Client: What is the target, and where does the binder sit?

Consultant: It is the small ribosomal subunit protein bS6 from Candidatus Gottesmanbacteria, or possibly one domain of it. The site spans a face of its strands and a neighbouring loop. All structures and outcomes here come from computation, not from measurement.

Client: The target sequence is: MDNLYEMMLIERPGVSESEEKKLLVRLEKLLEGNGKIVKTENLGKKALSYRIKKETEGKYWLLNLEIKPASVSEFSAKIKMEEDILRFLILRKKIKAASVKVEKKNTKEKENKKVSTKGRSQRSK

The starting design, a 65-residue minibinder, is: QSIEEVIAKNLPILMRWYQENIPDVKDNIKFIYEVKRRVDKVKEDSPIVRFLRRLIKALLEIINQ

Modelled complex:
């Protein structure tokens, strides 16, 4: 069962857009089979109150994640290996609440489909 | 003092303290409560403010155990 998490990620300020995209793709790949990134928000560069890995600024990202709880530790351990990440923290959100509403609409559409497809109505071709 | 300044000054150090599981959390309890007081006055409901509130709550749980 996947839980909802938020991750604050502070990236080195000098990472190019192309390297940044590669970093985000690597994070998505680390989660394959065990979760996914639901949303990413770039919050911009901000001054740091103290130097982290020789940097005085960081680029802040907020990510919303769905991850199996048992996999969070492994994900965190792999993120720690990323040199371009100055600091990150993953915090658990509330339980996943959104899935029930979608199923009701799908049931309605199934009721209509059996009516006409059986017939030889298209024999004329 | 704007909420963005509060975030820039405090979020990285609070994240560090939580992550490193910390002698520094207990040594800094007064500071953590002062940040909480400032954040509690913020009416903005942005994602970064919600994350900061969540982090402060988690730190205070460590202190009170």
């Amino acid at each position: 069962m996947d839980n909802l998490y938020e991750m604050m990620l502070i990236e080195r300020p000098g990472v190019s857009e192309s390297e940044e995209k590669k970093l985000l793709v690597r994070l998505e790949k680390l989660l394959e089979g065990n979760g996914k990134i639901v949303k990413t928000e770039n919050l911009g560069k901000k001054a740091l109150s103290y130097r982290i890995k020789k940097e005085t600024e960081g680029k802040y990202w907020l990510l919303n994640l769905e991850i199996k709880p048992a996999s969070v530790s492994e994900f965190s351990a792999k993120i720690k290996m990323e040199e371009d990440i100055l600091r990150f923290l993953i915090l658990r959100k509330k339980i996943k609440a959104a899935s029930v509403k979608v199923e009701k609409k799908n049931t309605k559409e199934k009721e209509n489909k059996k009516v006409s497809t059986k017939g030889r109505s298209q024999r004329s071709k | 003092q704007s909420i963005e300044e509060v975030i820039a000054k405090n979020l990285p150090i609070l994240m560090r303290w939580y992550q490193e599981n910390i002698p520094d959390v207990k040594d800094n309890i007064k500071f953590i409560y002062e940040v909480k007081r400032r954040v509690d006055k913020v009416k903005e409901d942005s994602p970064i403010v919600r994350f900061l509130r969540r982090l402060i709550k988690a730190l205070l749980e460590i202190i009170n155990q």

The first step combines P12A, R16S and Q19N. Binder P12 touches target I10 and Y50, R16 lies against target R87, and Q19 hydrogen-bonds to target F88's backbone. Does the binder stick better?

Consultant: No, predicted binding stays roughly where it was, so the starting design remains the current lead. The binder shifts, A12 only grazes the target, S16 still touches R87, and N19 keeps the hydrogen bond. Gains and losses may cancel.

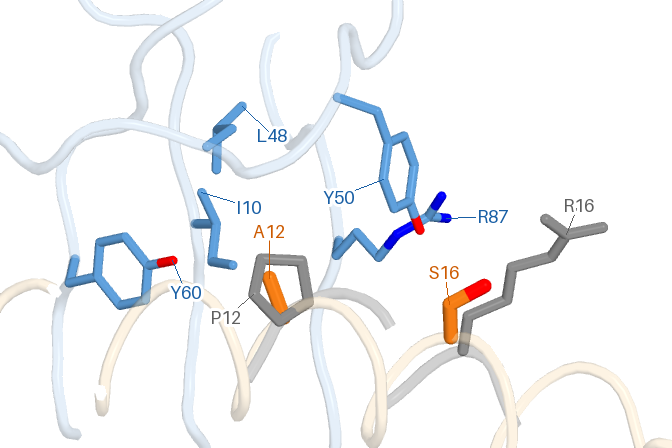
P12A and R16S near target I10, Y50 and R87, with the old binder overlaid on the new pose, old side chains gray, new ones orange and target residues blue. Only one of the repeated predictions is pictured each time, with dashes for its possible hydrogen bonds; a bond that most other predictions lack is treated as absent in the text.

Client: Binder M15 nestles among target M8, I10, R87, F88 and L89, and F51 among E6, M8, L62, L89 and L91. Would M15I with F51L hurt the grip?

Consultant: Yes, it would greatly weaken predicted binding. I15 reaches only target L89, and L51 only E6 and M8. The shorter side chains probably underfill this hydrophobic patch, though their effects can't be separated.

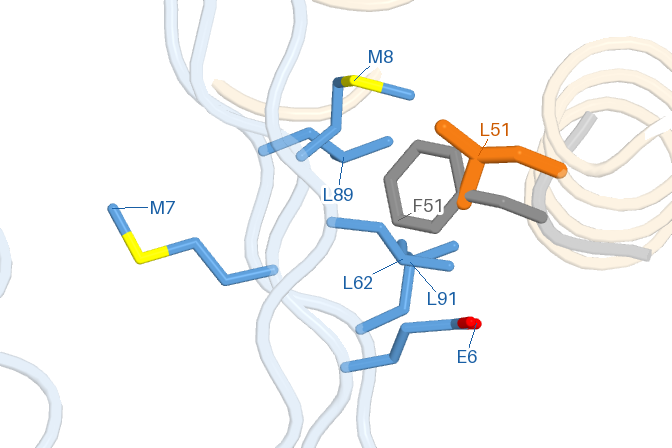
F51L with target E6, M8, L62, L89 and L91.

Client: Binder Y18 rests on target L89 and L91, and Q19 bonds to F88's backbone. Does Y18T with Q19F help or hurt?

Consultant: It hurts, by the prediction. The pose moves, T18 loses target L91, and F19 leans on K80 and F88 without a hydrogen bond. Either loss could be responsible.

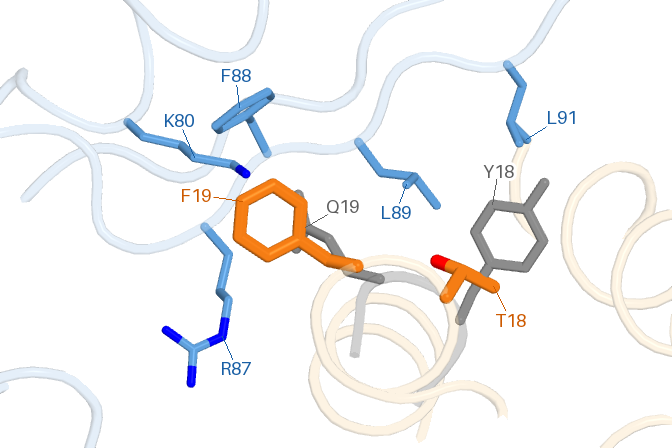
Q19F and Y18T with target K80, F88, L89 and L91.

Client: Does M15Y alone, replacing the methionine lying between target M8, I10 and R87 to L89, improve binding?

Consultant: No, predicted binding is much worse, and the model finds no reliable placement for the binder. A rigid, bulky ring probably can't fit where flexible methionine does.

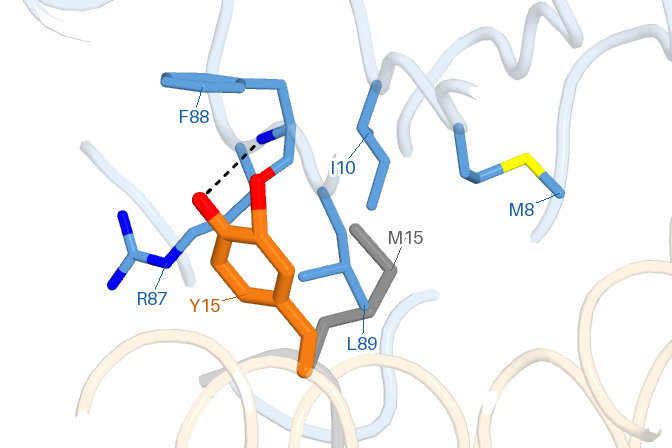
M15Y with target M8, I10, R87, F88 and L89.

Client: Binder R16 sits against target R87. Would R16E hurt the grip?

Consultant: No, it would improve predicted binding, and this becomes the current lead. E16 forms a salt bridge with target R87, although Q19 loses its backbone hydrogen bond. Replacing repulsion between positive charges with attraction likely explains the gain.

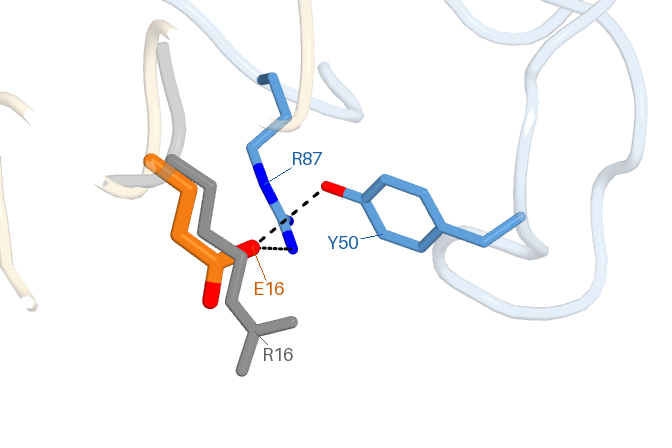
R16E with target Y50 and R87.

Client: In this lead, binder P12 touches target I10 and Y50, Q19 touches L89, and I48 touches L43, K46 and Y60. Do P12A, Q19N and I48M together help or hurt?

Consultant: They help in the model, and all join the current lead. In a shifted pose, A12 makes a backbone hydrogen bond with target R87, N19 bonds to F88's backbone, and M48 lies on L43 and Y60. Unlike proline, alanine has a backbone NH and suits a helix. But P12A and Q19N brought no net gain alongside R16S, so the benefit may depend on E16 or M48.

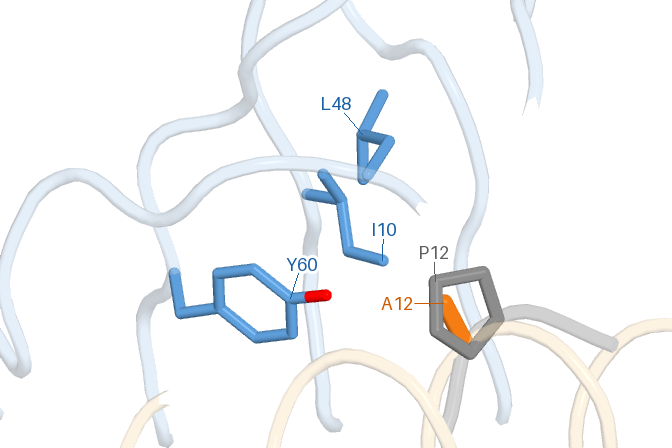
P12A near target I10, L48 and Y60, with the old binder overlaid on the new pose.

Client: Binder A8 touches target K46 and Y60, with a backbone hydrogen bond to Y60, and K9 lies along A47 and L48. Does A8M with K9W make it stick better?

Consultant: No, computed binding falls sharply. M8 of the binder keeps only target K46, W9 turns to S49, and A12 loses its bond to R87. The added bulk may stop the first helix from seating closely.

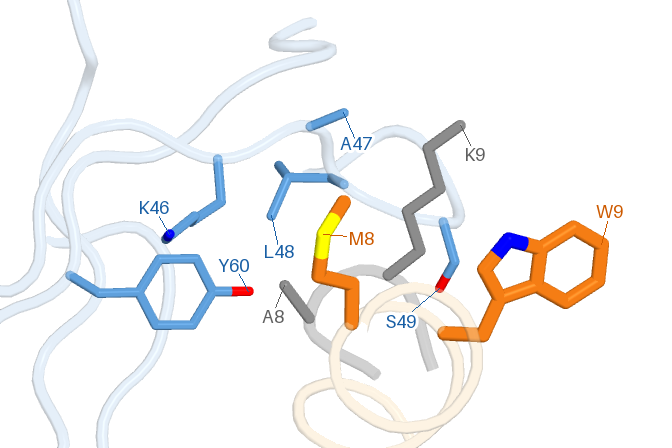
K9W and A8M with target K46, A47, L48, S49 and Y60.

Client: Binder E4 forms a salt bridge with target K46. Would E4I hurt?

Consultant: Yes, the model expects much weaker binding. I4 makes no lasting contact, and the A12 bond to target R87 disappears too. The charge pair probably helps hold this end of the helix down.

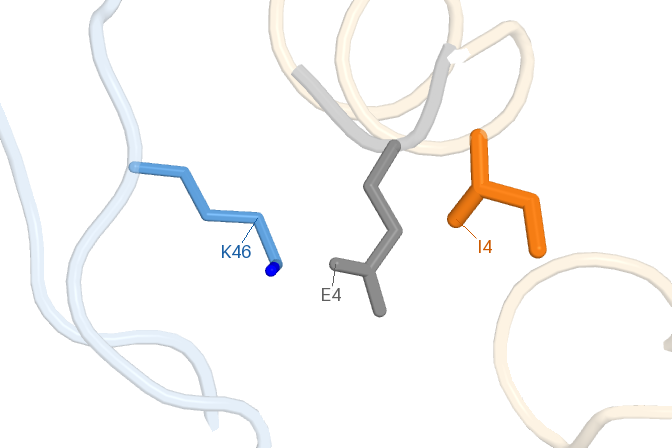
E4I with target K46.

Client: Binder L11 lies on target M8, and N19 bonds to F88's backbone. Does L11Q with N19L help or hurt?

Consultant: It is predicted to hurt badly. The binder shifts, Q11 hardly reaches target M8, and L19 rests on L89 with no hydrogen bond. Each position plausibly gets unsuitable chemistry: a polar group facing a greasy surface, and a hydrocarbon facing polar backbone.

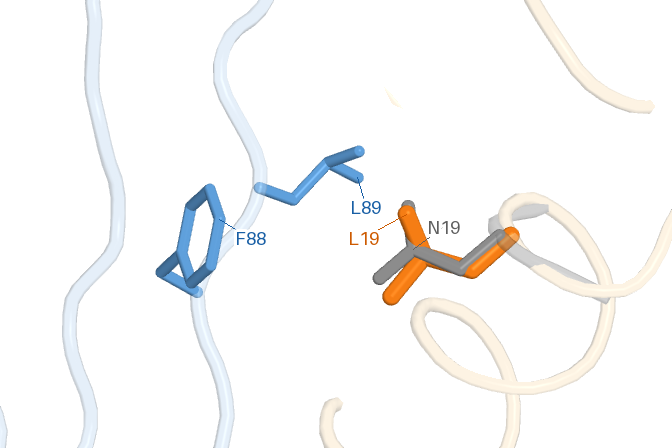
N19L with target F88 and L89.

Client: Binder F51 covers target E6, M7, M8, L62, L89 and L91, while L55 touches L89 and L91. Does F51R with L55K strengthen binding?

Consultant: No, predicted binding is far worse, with no trustworthy pose. Burying charges against these leucines would probably be costly, even with target E6 nearby.

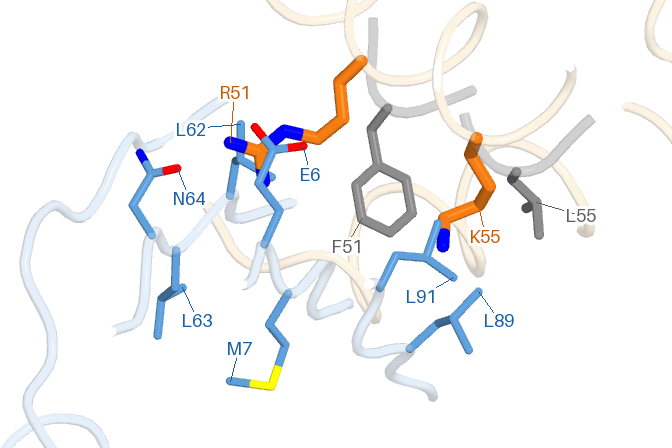
F51R and L55K, overlaid on the earlier design's pose, with target E6, L62, L89 and L91.

Client: Binder P47 sits on target E41 and L43. Would P47W hurt the grip?

Consultant: Yes, it would weaken modelled binding considerably. W47 hydrogen-bonds to target E41 and reaches L62, but leaves L43; the pose shifts and A12 loses its bond to R87. The large ring may gain local contacts by displacing the rest of the binder.

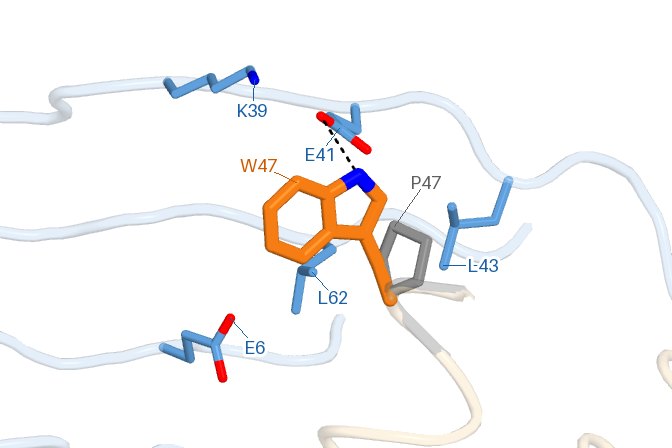
P47W with target E41, L43 and L62.

Client: Binder Y18 covers target L89 and L91, and M48 covers L43 and Y60. Does Y18A with M48E help or hurt?

Consultant: It hurts a great deal in the prediction. E48 gains a salt bridge with target K46, but the pose moves, A18 loses L91, and both E48 and A8 lack contact with Y60. The new charge pair apparently can't repay the lost packing.

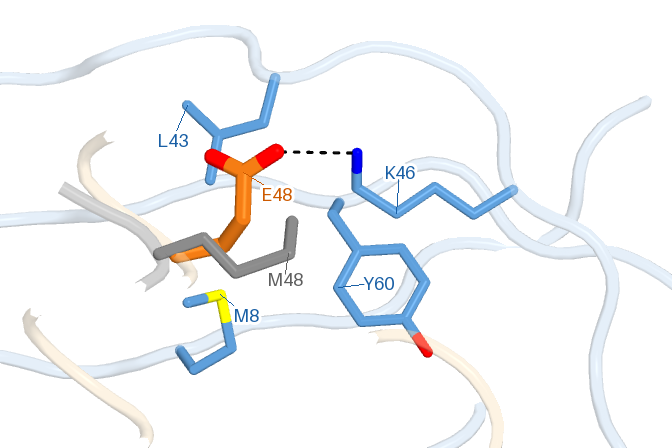
M48E with target M8, L43, K46 and Y60.

Client: Binder E16 pairs with target R87, while N21, in a loop, has no lasting target contact. Does E16G with N21G make it stick better?

Consultant: Yes, predicted binding improves, and both enter the current lead. G16 only brushes target R87, but the pose shifts, and binder R54 gains a hydrogen bond to R92's backbone and contact with K93. Glycine might allow this reseating, though neither substitution is isolated. The salt bridge appears dispensable here.

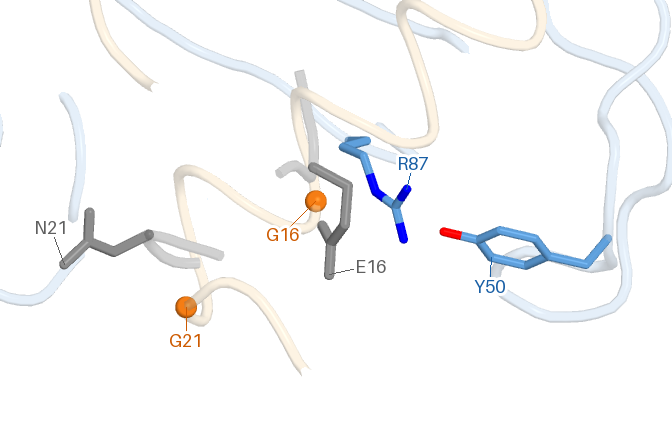
E16G and N21G with target Y50 and R87.

Client: Binder K30 and V42 make no stable target contact, while F51 fills the patch around target M8, L62, L89 and L91. Would K30D, V42I and F51W hurt?

Consultant: Yes, computed binding would be much weaker. D30 and I42 stay off the interface. W51 keeps the old contacts and adds target I90, yet binder R54 loses L91. The larger ring may crowd its neighbour.

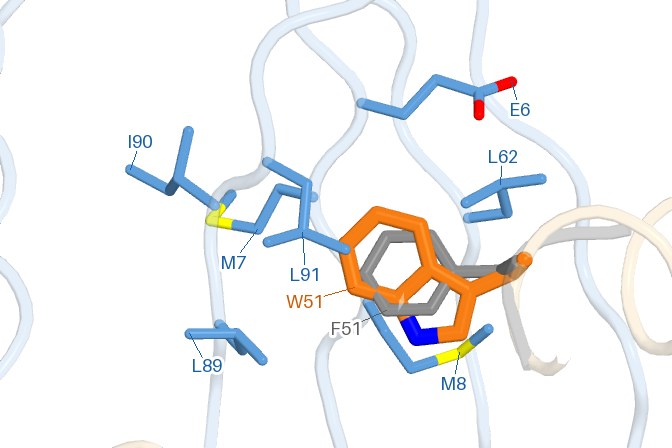
F51W with target M8, L62, L89, I90 and L91.

Client: Next is F51W at that same patch, with I13V and E44T. Binder I13 touches target S49, and E44 has no lasting contact. Does this help or hurt?

Consultant: It hurts predicted binding severely. V13 just skims the target and T44 stays clear. W51 hydrogen-bonds to target E6's backbone, but R54 again loses L91, and P47 loses L43, which also suggests crowding.

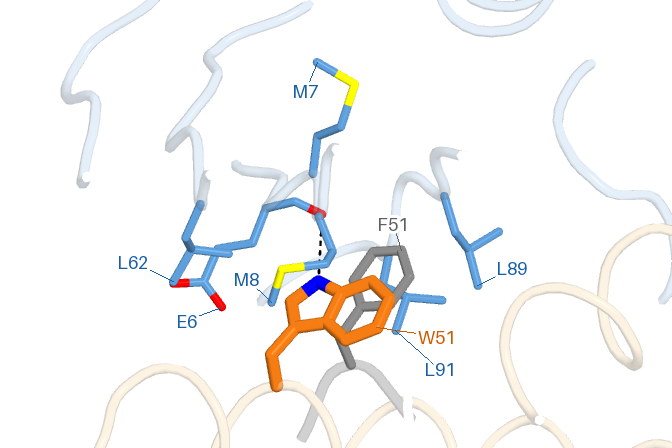
F51W with target E6, M8, L62, L89 and L91.

Client: And I13V and F51W, replacing those same contacts, with I29A, a binder position making no stable target contact: does that bind better?

Consultant: No, the prediction is far worse. V13 touches target Y50, A29 stays away, and W51 occupies the usual patch, while R54 and P47 lose the same contacts. Tryptophan is common to all three of these steps, making it the likely cause, although it never appears alone.

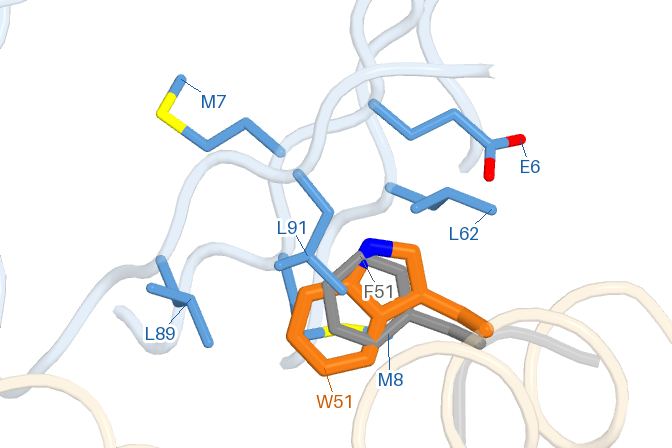
F51W amid target E6, M7, M8, L62, L89 and L91.

Client: Which design is best overall?

Consultant: The one carrying P12A, R16G, Q19N, N21G and I48M. It has a confidently modelled interface and is predicted to bind far better than the start.

Its sequence is: QSIEEVIAKNLAILMGWYNEGIPDVKDNIKFIYEVKRRVDKVKEDSPMVRFLRRLIKALLEIINQ

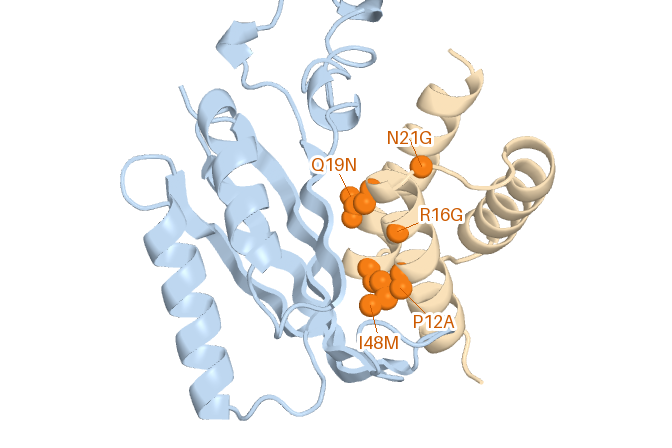
The final complex, with the target pale blue, the binder pale orange and side chains that differ from the start as orange spheres.

Client: What does this target want from a binder?

Consultant: The predictions favor well-fitted hydrophobic side chains over the target's M8, I10, L62, L89 and L91: flexible methionine at binder position 15 and phenylalanine at 51, supported by L11, Y18 and L55. Binder P47 and M48 cover target L43, with M48 also reaching Y60.

Around that core, they favor an acid at binder position 4 for target K46, small residues at 8 and 12 where the backbone makes hydrogen bonds, asparagine at 19 for F88's backbone, and arginine at 54 for E6 and R92's backbone. Facing target R87, position 16 fares better with glutamate, or glycine alongside G21, than with arginine.

They disfavor shrinking the core side chains, burying charges among the leucines, and bulky replacements at binder positions 15, 47 and probably 51. An extra contact seems worth little when it unseats the others.